# Designing a minibinder for a Slackia HD domain-containing protein

The target is an HD domain-containing protein from Slackia, possibly a single domain of it.

Target sequence: MPAVDAIRRHPDFVDHMKRIHRAELSREFCCHGIDHLLDVARIAYIRVLERKMPFRKETVYAAALLHDLGKAEQYEHGEPHEVAGARVATNILMDIDGFSALEKTAIVAAVAQHRCFADDASPLGKLLYEADKVSRPCYACVARERCDWLPEKMNVGIKI

Starting binder: GEIERLRRALQEAARLVVAFARGQARRHRARAIAFLERNVPPEEAERARREPDPMRLLAMVMEAAEKLRDRLRALQ

Predicted complex (target, then binder):
């Protein structure tokens, strides 16, 4: 996926991932590295295929790769990461060929909405939110008792 | 100069994109139209004034921003 590879190689993507990694060096659970982003992407795209949703693989993967970049600003100075992430995604996507302007706006909206449980969220935003929630391996987490998630949100079994 | 004007316009475009993406389109529609009036040809600005869909209006802002980014790069 050349357009998705271009996102991953973008200087702002690389910079934000380094800053997130540094901030999470002592974090015991639910780190936000490339493995997390790809888990979200794979789960989301499986659901696209199962539900026959009209999203290209590239659009789903782009949204997943971009959705947590704002964690850098959140760790560093407390800006909500969905807000910072939408701004960072906008700046990266302006440099990326292979998406229409409408696809780019849908990706940014999904990033802005992935932390919001709202009935008026876009289909891509709802998909990203769902995939992000089920991606967490709470059923195998050694830090479960120290986790800040409410127990009713925890994944007690393996989900897609 | 022109470089500084383009940088300010790109910052404004990014703020509009984020505001719309957060569901604040009604509050920022007039700002989006004013941005397009300053940064795209008059025919495109007229289409923006008539566009009722906030996501399509936002796509017009994104397209304009991409052209501004390309122009800024050509000057640097």
């Amino acid at each position: 996926m050349p357009a998705v590879d271009a996102i991953r190689r973008h200087p702002d993507f690389v910079d934000h991932m380094k800053r997130i990694h540094r901030a999470e060096l002592s974090r015991e659970f639910c780190c936000h590295g490339i493995d997390h982003l790809l888990d979200v992407a794979r789960i989301a795209y499986i659901r696209v295929l199962e539900r026959k949703m009209p999203f290209r693989k590239e659009t789903v993967y782009a949204a997943a790769l971009l959705h947590d970049l704002g964690k850098a600003e959140q760790y560093e100075h407390g800006e909500p990461h969905e807000v910072a992430g939408a701004r960072v995604a906008t700046n990266i996507l302006m440099d990326i060929d292979g998406f229409s302007a409408l696809e780019k706006t849908a990706i940014v909206a999904a990033v802005a909405q992935h932390r919001c449980f709202a009935d008026d969220a876009s289909p891509l935003g709802k998909l990203l939110y769902e995939a992000d929630k089920v991606s967490r391996p709470c059923y195998a987490c050694v830090a479960r008792e120290r986790c800040d998630w409410l127990p009713e949100k925890m994944n007690v079994g393996i989900k897609i | 100069g022109e470089i500084e004007r383009l940088r300010r316009a790109l910052q404004e475009a990014a703020r509009l994109v984020v505001a719309f993406a957060r569901g604040q389109a009604r509050r920022h529609r007039a700002r989006a139209i004013a941005f397009l009036e300053r940064n795209v040809p008059p025919e495109e600005a007229e289409r923006a004034r008539r566009e009722p869909d906030p996501m399509r209006l936002l796509a017009m802002v994104m397209e304009a921003a991409e052209k501004l980014r390309d122009r800024l790069r050509a000057l640097q």

The structures and binding effects described here, however plausible, are computed predictions rather than measurements.

## Binder helix 4 beside target M94

Q: What does R69->A, in helix 4 of the starting binder, do to binding?

A: Predicted binding is much weaker. The arginine forms a salt bridge with target D95, whereas the short, uncharged alanine only grazes target M94. Losing both reach and charge probably explains the drop. The starting design remains the baseline, the best design so far, on which each variant is built.

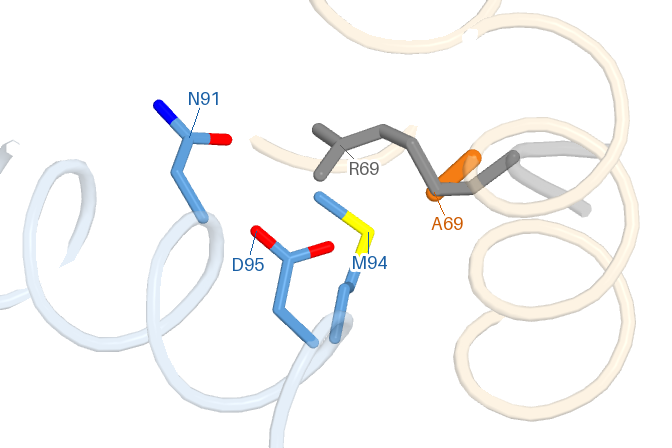
R69->A near target N91, M94 and D95, with the old side chain gray, the new one orange and target residues blue. Each close-up shows one of several predicted models, with close polar atoms joined by dashes; some don't hold up in repeat predictions, and the text doesn't count them.

Q: How does a larger nonpolar replacement, R69->L, fare?

A: It is predicted to be harmful. Leucine also gives up the salt bridge with target D95, but rests against target M94. That nonpolar contact may be why it costs less than alanine.

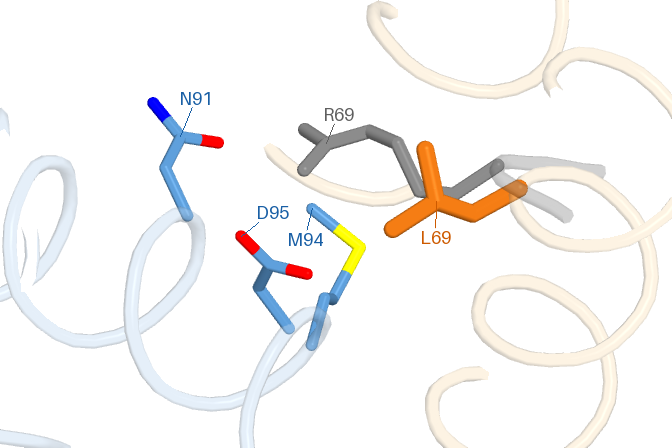
R69->L beside target N91, M94 and D95.

Q: What happens with A65->G and E66->L together, a turn earlier in the helix?

A: This variant is a better predicted binder and becomes the baseline. Binder E66 lies against target M94 and forms a salt bridge with target K104. Leucine gives up the charge pairing, but touches both residues and adds target A101, while G65 loses alanine's faint contact with M94.

Elsewhere, binder A14 and M62 gain contact with target M94, M62 replaces binder A59 against target A101, and binder R69 loses its bridge to target D95. A better nonpolar fit around M94 is a plausible cause, though neither edit can be credited alone.

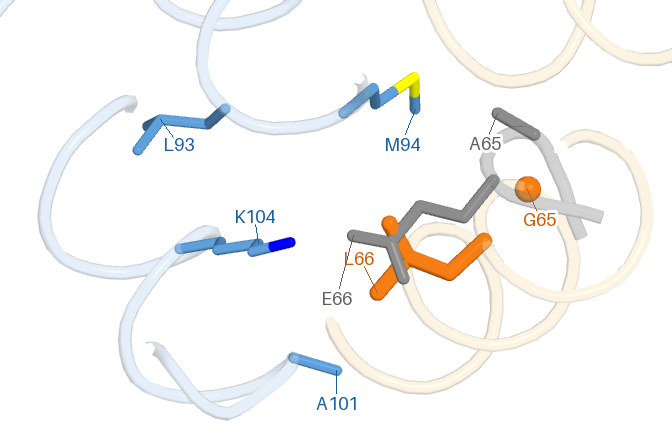
E66->L and A65->G with target L93, M94, A101 and K104.

## The middle of binder helix 1

Q: What is the effect of placing an aromatic ring in helix 1 with V18->F?

A: The predicted effect is strongly negative. Valine sits against target A86 and R87, and phenylalanine keeps both while also reaching target V83. The contacts do not explain the loss, though the ring may be too bulky here.

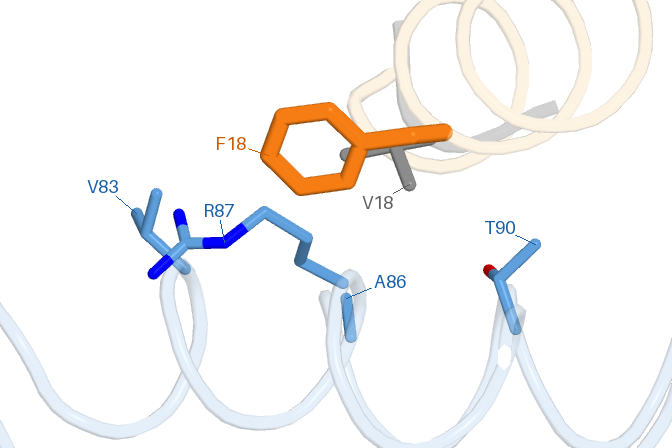
V18->F beside target V83, A86, R87 and T90.

Q: And A21->I, one turn further along?

A: This edit is expected to reduce affinity. Isoleucine meets target V108 and A109 as alanine does, but the backbone hydrogen bond to target Q113 disappears. Binder V17 also parts from target V108, and binder M55 from target T105, suggesting that the branched side chain props the surfaces apart.

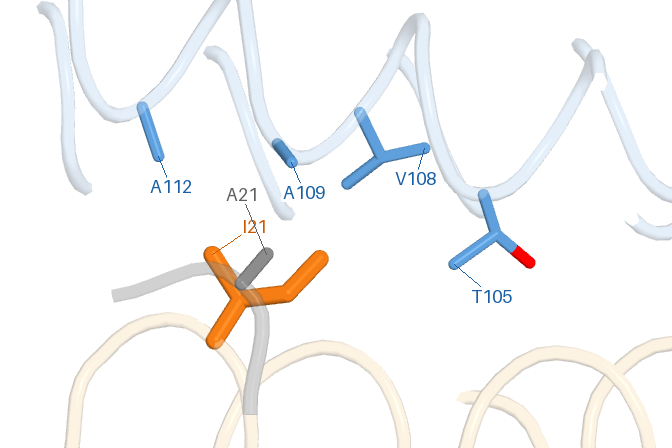
A21->I with target T105, V108, A109 and A112.

## Target N91, M94 and the adjoining loop

Q: How does the baseline respond to a small polar residue in helix 4, R69->S?

A: The variant is a far poorer predicted binder. In this baseline, R69 hydrogen-bonds to the backbone of target M94 and I96 and pairs with target D97, despite the nearby positive charge of target K104. Serine only brushes target M94 and D95. Binder A14 also loses M94, and binder R73 loses its hydrogen bond to the D95 backbone. Serine seems too short to hold this loop.

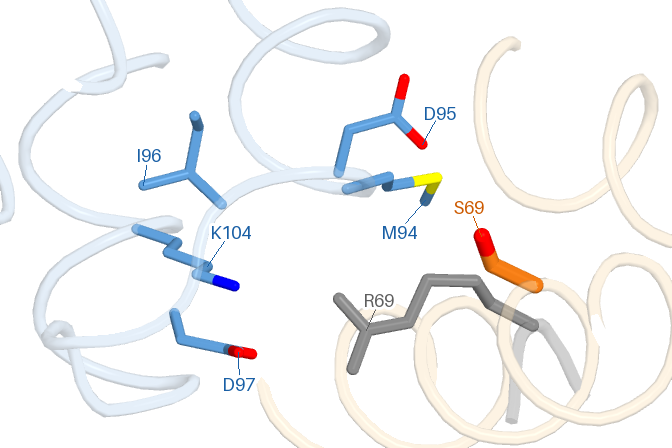
R69->S with target M94, D95, I96, D97 and K104.

Q: What about combining A59->R and R69->M, both in helix 4?

A: The pair is predicted to be very harmful. In the baseline, A59 touches target L102 and R69 makes polar bonds to the loop. The variant cannot be placed reliably on the target, so its contacts are unknown. Methionine cannot supply arginine's bonds, and R59 might crowd L102, but either edit or both could be responsible.

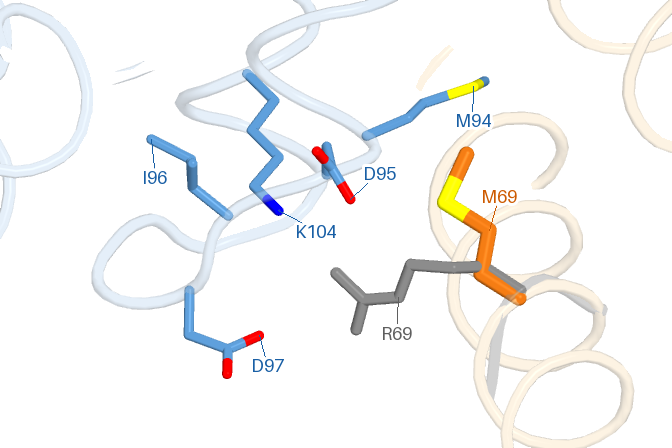
R69->M, with the variant laid onto the earlier design's pose, near target M94, D95, I96, D97 and K104.

Q: What does A14->K do in helix 1?

A: It is expected to enhance affinity, and it is carried forward. Alanine touches only target M94. Lysine keeps that contact, extends along target T90 and N91, and hydrogen-bonds to N91. Its nonpolar stem and polar tip appear to suit this mixed surface, outweighing the loss of binder R69's bond to the target I96 backbone.

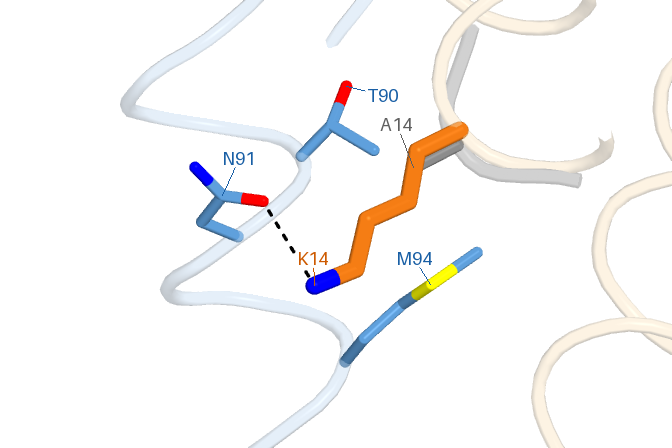
A14->K beside target T90, N91 and M94.

Q: What follows from reversing a charge with R69->E?

A: Predicted binding is weaker. Glutamate stays against target M94 but cannot donate arginine's hydrogen bond to that residue's backbone. It also trades one like-charge neighbor, target K104, for another, target D95. As with leucine, retaining the M94 contact may limit the damage.

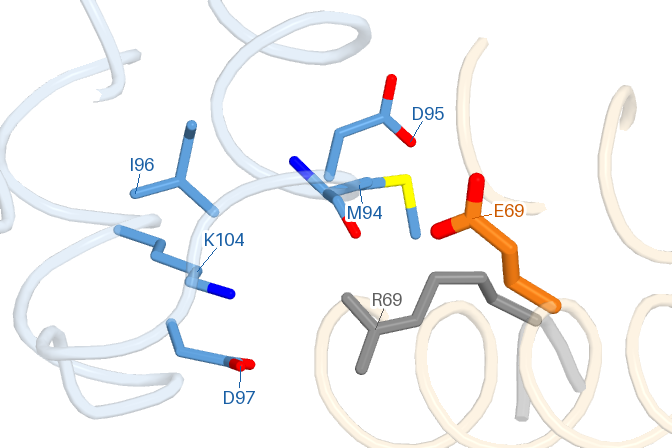
R69->E with target M94, D95, I96, D97 and K104.

## Binder helix 4 along target A101 to A109

Q: How does the much larger side chain of M62->W affect the design?

A: It is predicted to be harmless but brings no gain, so the baseline keeps methionine. Tryptophan retains the contacts with target M94, A101 and K104 and adds T90, L93 and T105. Binder L10 gains target M94 and binder A59 and E63 gain target A101, while binder M55 loses target A109. A wider footprint need not mean stronger predicted binding.

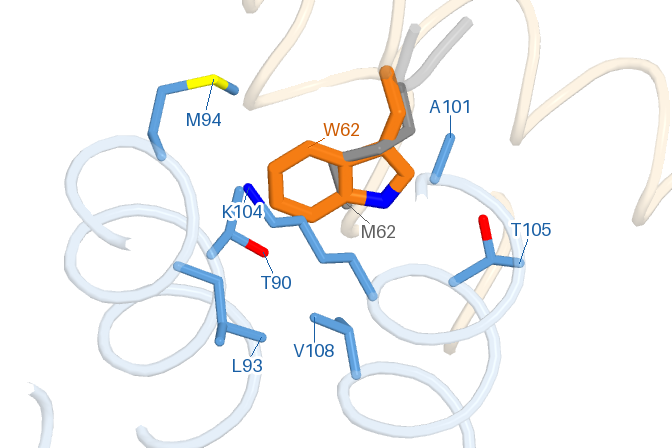
M62->W among target T90, L93, M94, A101, K104, T105 and V108.

Q: What about M55->W with L58->T, near the start of helix 4?

A: Predicted binding is about the same, and neither edit is kept. Binder M55 touches target T105 and A109, while tryptophan keeps only A109. Threonine preserves leucine's contact with T105, and binder A21 loses its backbone bond to target Q113. Both edits may be tolerated, or their effects may cancel.

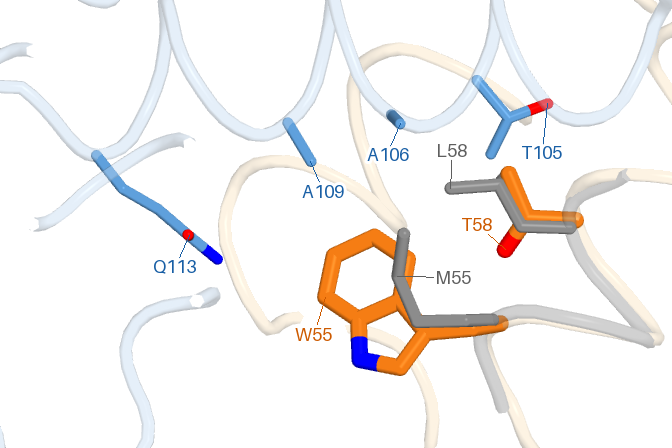
M55->W and L58->T with target T105, A106, A109 and Q113.

## The target helix from V83 to D95

Q: What happens when K14->T shortens a side chain in helix 1?

A: The predicted effect is negative. Threonine keeps target T90 but loses M94 and N91, including the hydrogen bond. Binder L10 settles against M94 without making up the difference, which suggests that reach matters at position 14.

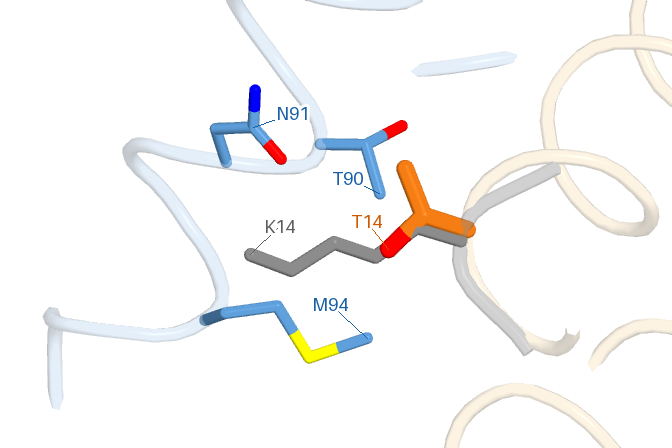
K14->T beside target T90, N91 and M94.

Q: How does V18->F fare now that the baseline carries K14?

A: It again gives a poorer predicted binder, though by a smaller margin. The ring adds target V83 to valine's contacts with A86 and R87. Binder R69 regains its bond to the target I96 backbone, while binder A21 loses its bond to target Q113. These distant changes hint that the extra bulk shifts the binder.

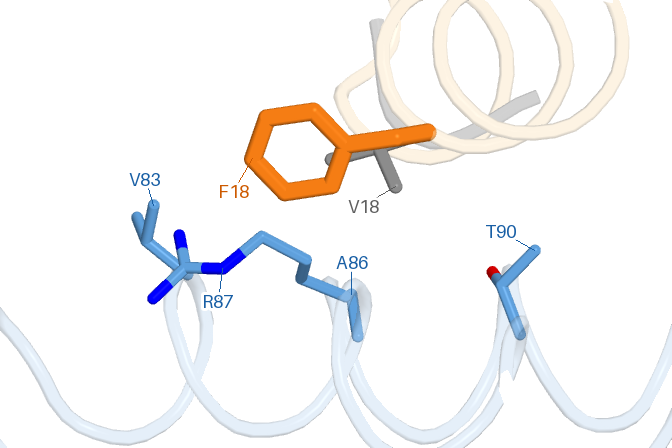
V18->F with target V83, A86, R87 and T90.

Q: What comes of pairing L10->F in helix 1 with R73->K in helix 4?

A: The predicted effect is neutral, and the baseline stands. Phenylalanine lies against target M94, which leucine only skims, while lysine loses arginine's salt bridge with target D95 and finds no lasting partner. A gain could offset a loss, or both changes could matter little.

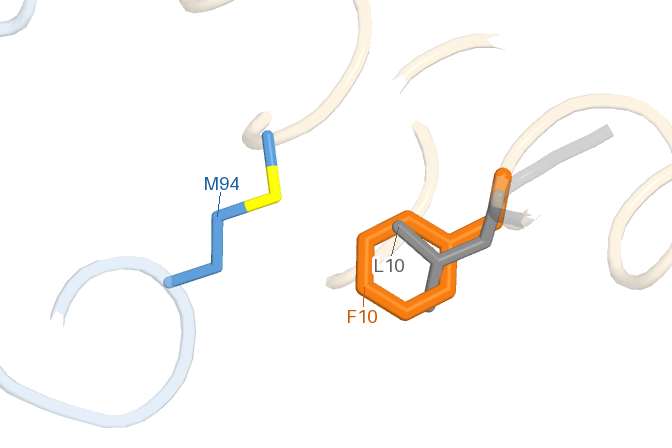
L10->F beside target M94.

Q: And two polar replacements in helix 1, K14->Q and V17->S?

A: Together they are expected to reduce affinity sharply. Glutamine keeps target T90 and M94 but loses N91 and its hydrogen bond. Serine hardly reaches target T90 and V108, which valine covers, and binder A21's bond to target Q113 also goes. Both the polar and the nonpolar losses may contribute, and their shares cannot be separated.

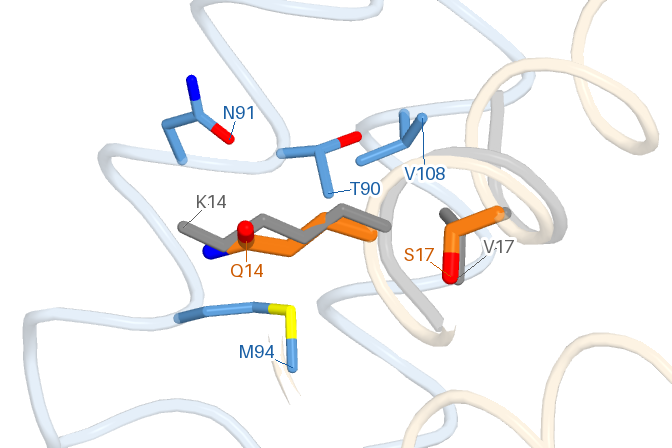
K14->Q and V17->S with target T90, N91, M94 and V108.

## Around target T105 and M94

Q: What does L58->F do in helix 4?

A: It is predicted to be helpful and joins the baseline. Phenylalanine has less contact with target T105 than leucine does, so the benefit is probably indirect. Binder F20 now meets T105, binder M55 moves from target A109 to A106, and binder E63 reaches target A101, although binder A21 loses its bond to target Q113. The ring may adjust how the binder's helices sit together.

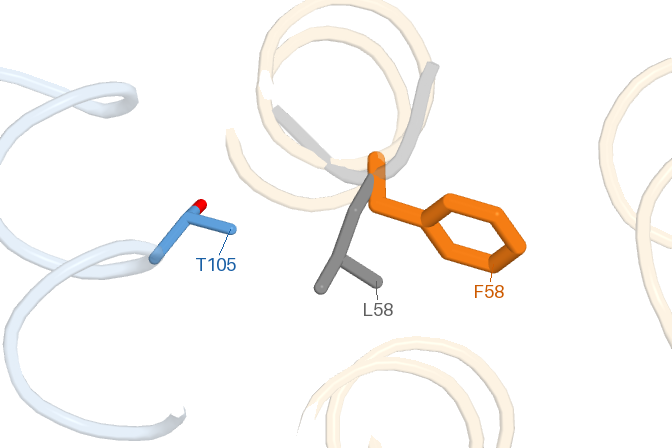
L58->F beside target T105.

Q: What is the effect of L10->F alone on this baseline?

A: Predicted binding is essentially unchanged, so leucine stays. The ring again firms up a faint contact with target M94. Binder V18 exchanges target A86 for T90, and binder E63 loses target A101. Covering M94 from position 10 seems to add little.

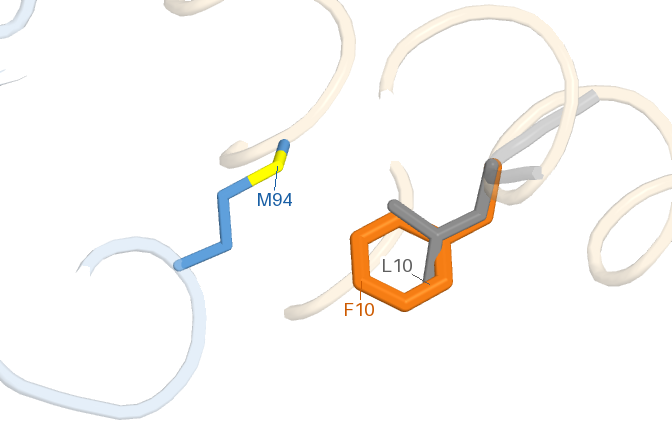
L10->F with target M94.

## The whole interface

The best design overall carries A14->K, L58->F, A65->G and E66->L, and is a far better predicted binder than the start.

Final sequence: GEIERLRRALQEAKRLVVAFARGQARRHRARAIAFLERNVPPEEAERARREPDPMRLFAMVMEAGLKLRDRLRALQ

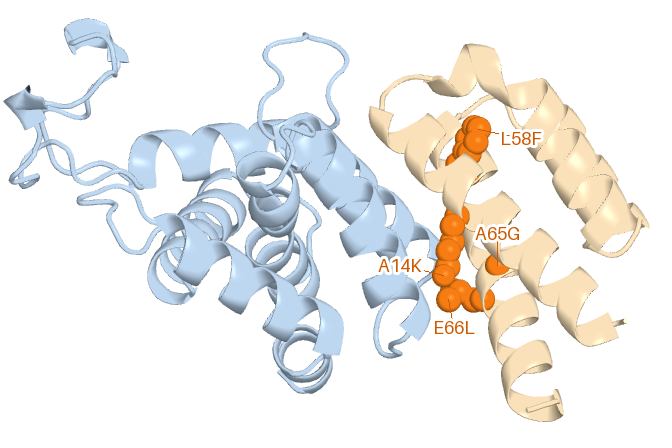
The final complex, with the target pale blue, the binder pale orange and side chains that differ from the start as orange spheres.

The predictions favor a nonpolar center, with binder M62 and L66 covering target M94, A101 and K104, though L66 is assessed only alongside G65. In helix 1 they favor compact nonpolar residues: V17 against target V108, V18 against target A86 and R87, and A21 against target V108 and A109. Phenylalanine is preferred at binder position 58, apparently for its effect on neighboring residues.

Around that center, the predictions favor long, positively charged hydrogen-bond donors: binder K14 for target N91, and binder R69 for the target M94 backbone and the acidic residues beside it.

They argue against replacing R69, shortening K14, or adding bulk at binder positions 18 and 21. Larger aromatic residues at positions 10 and 62 are tolerated, but their extra contacts bring no predicted gain in affinity.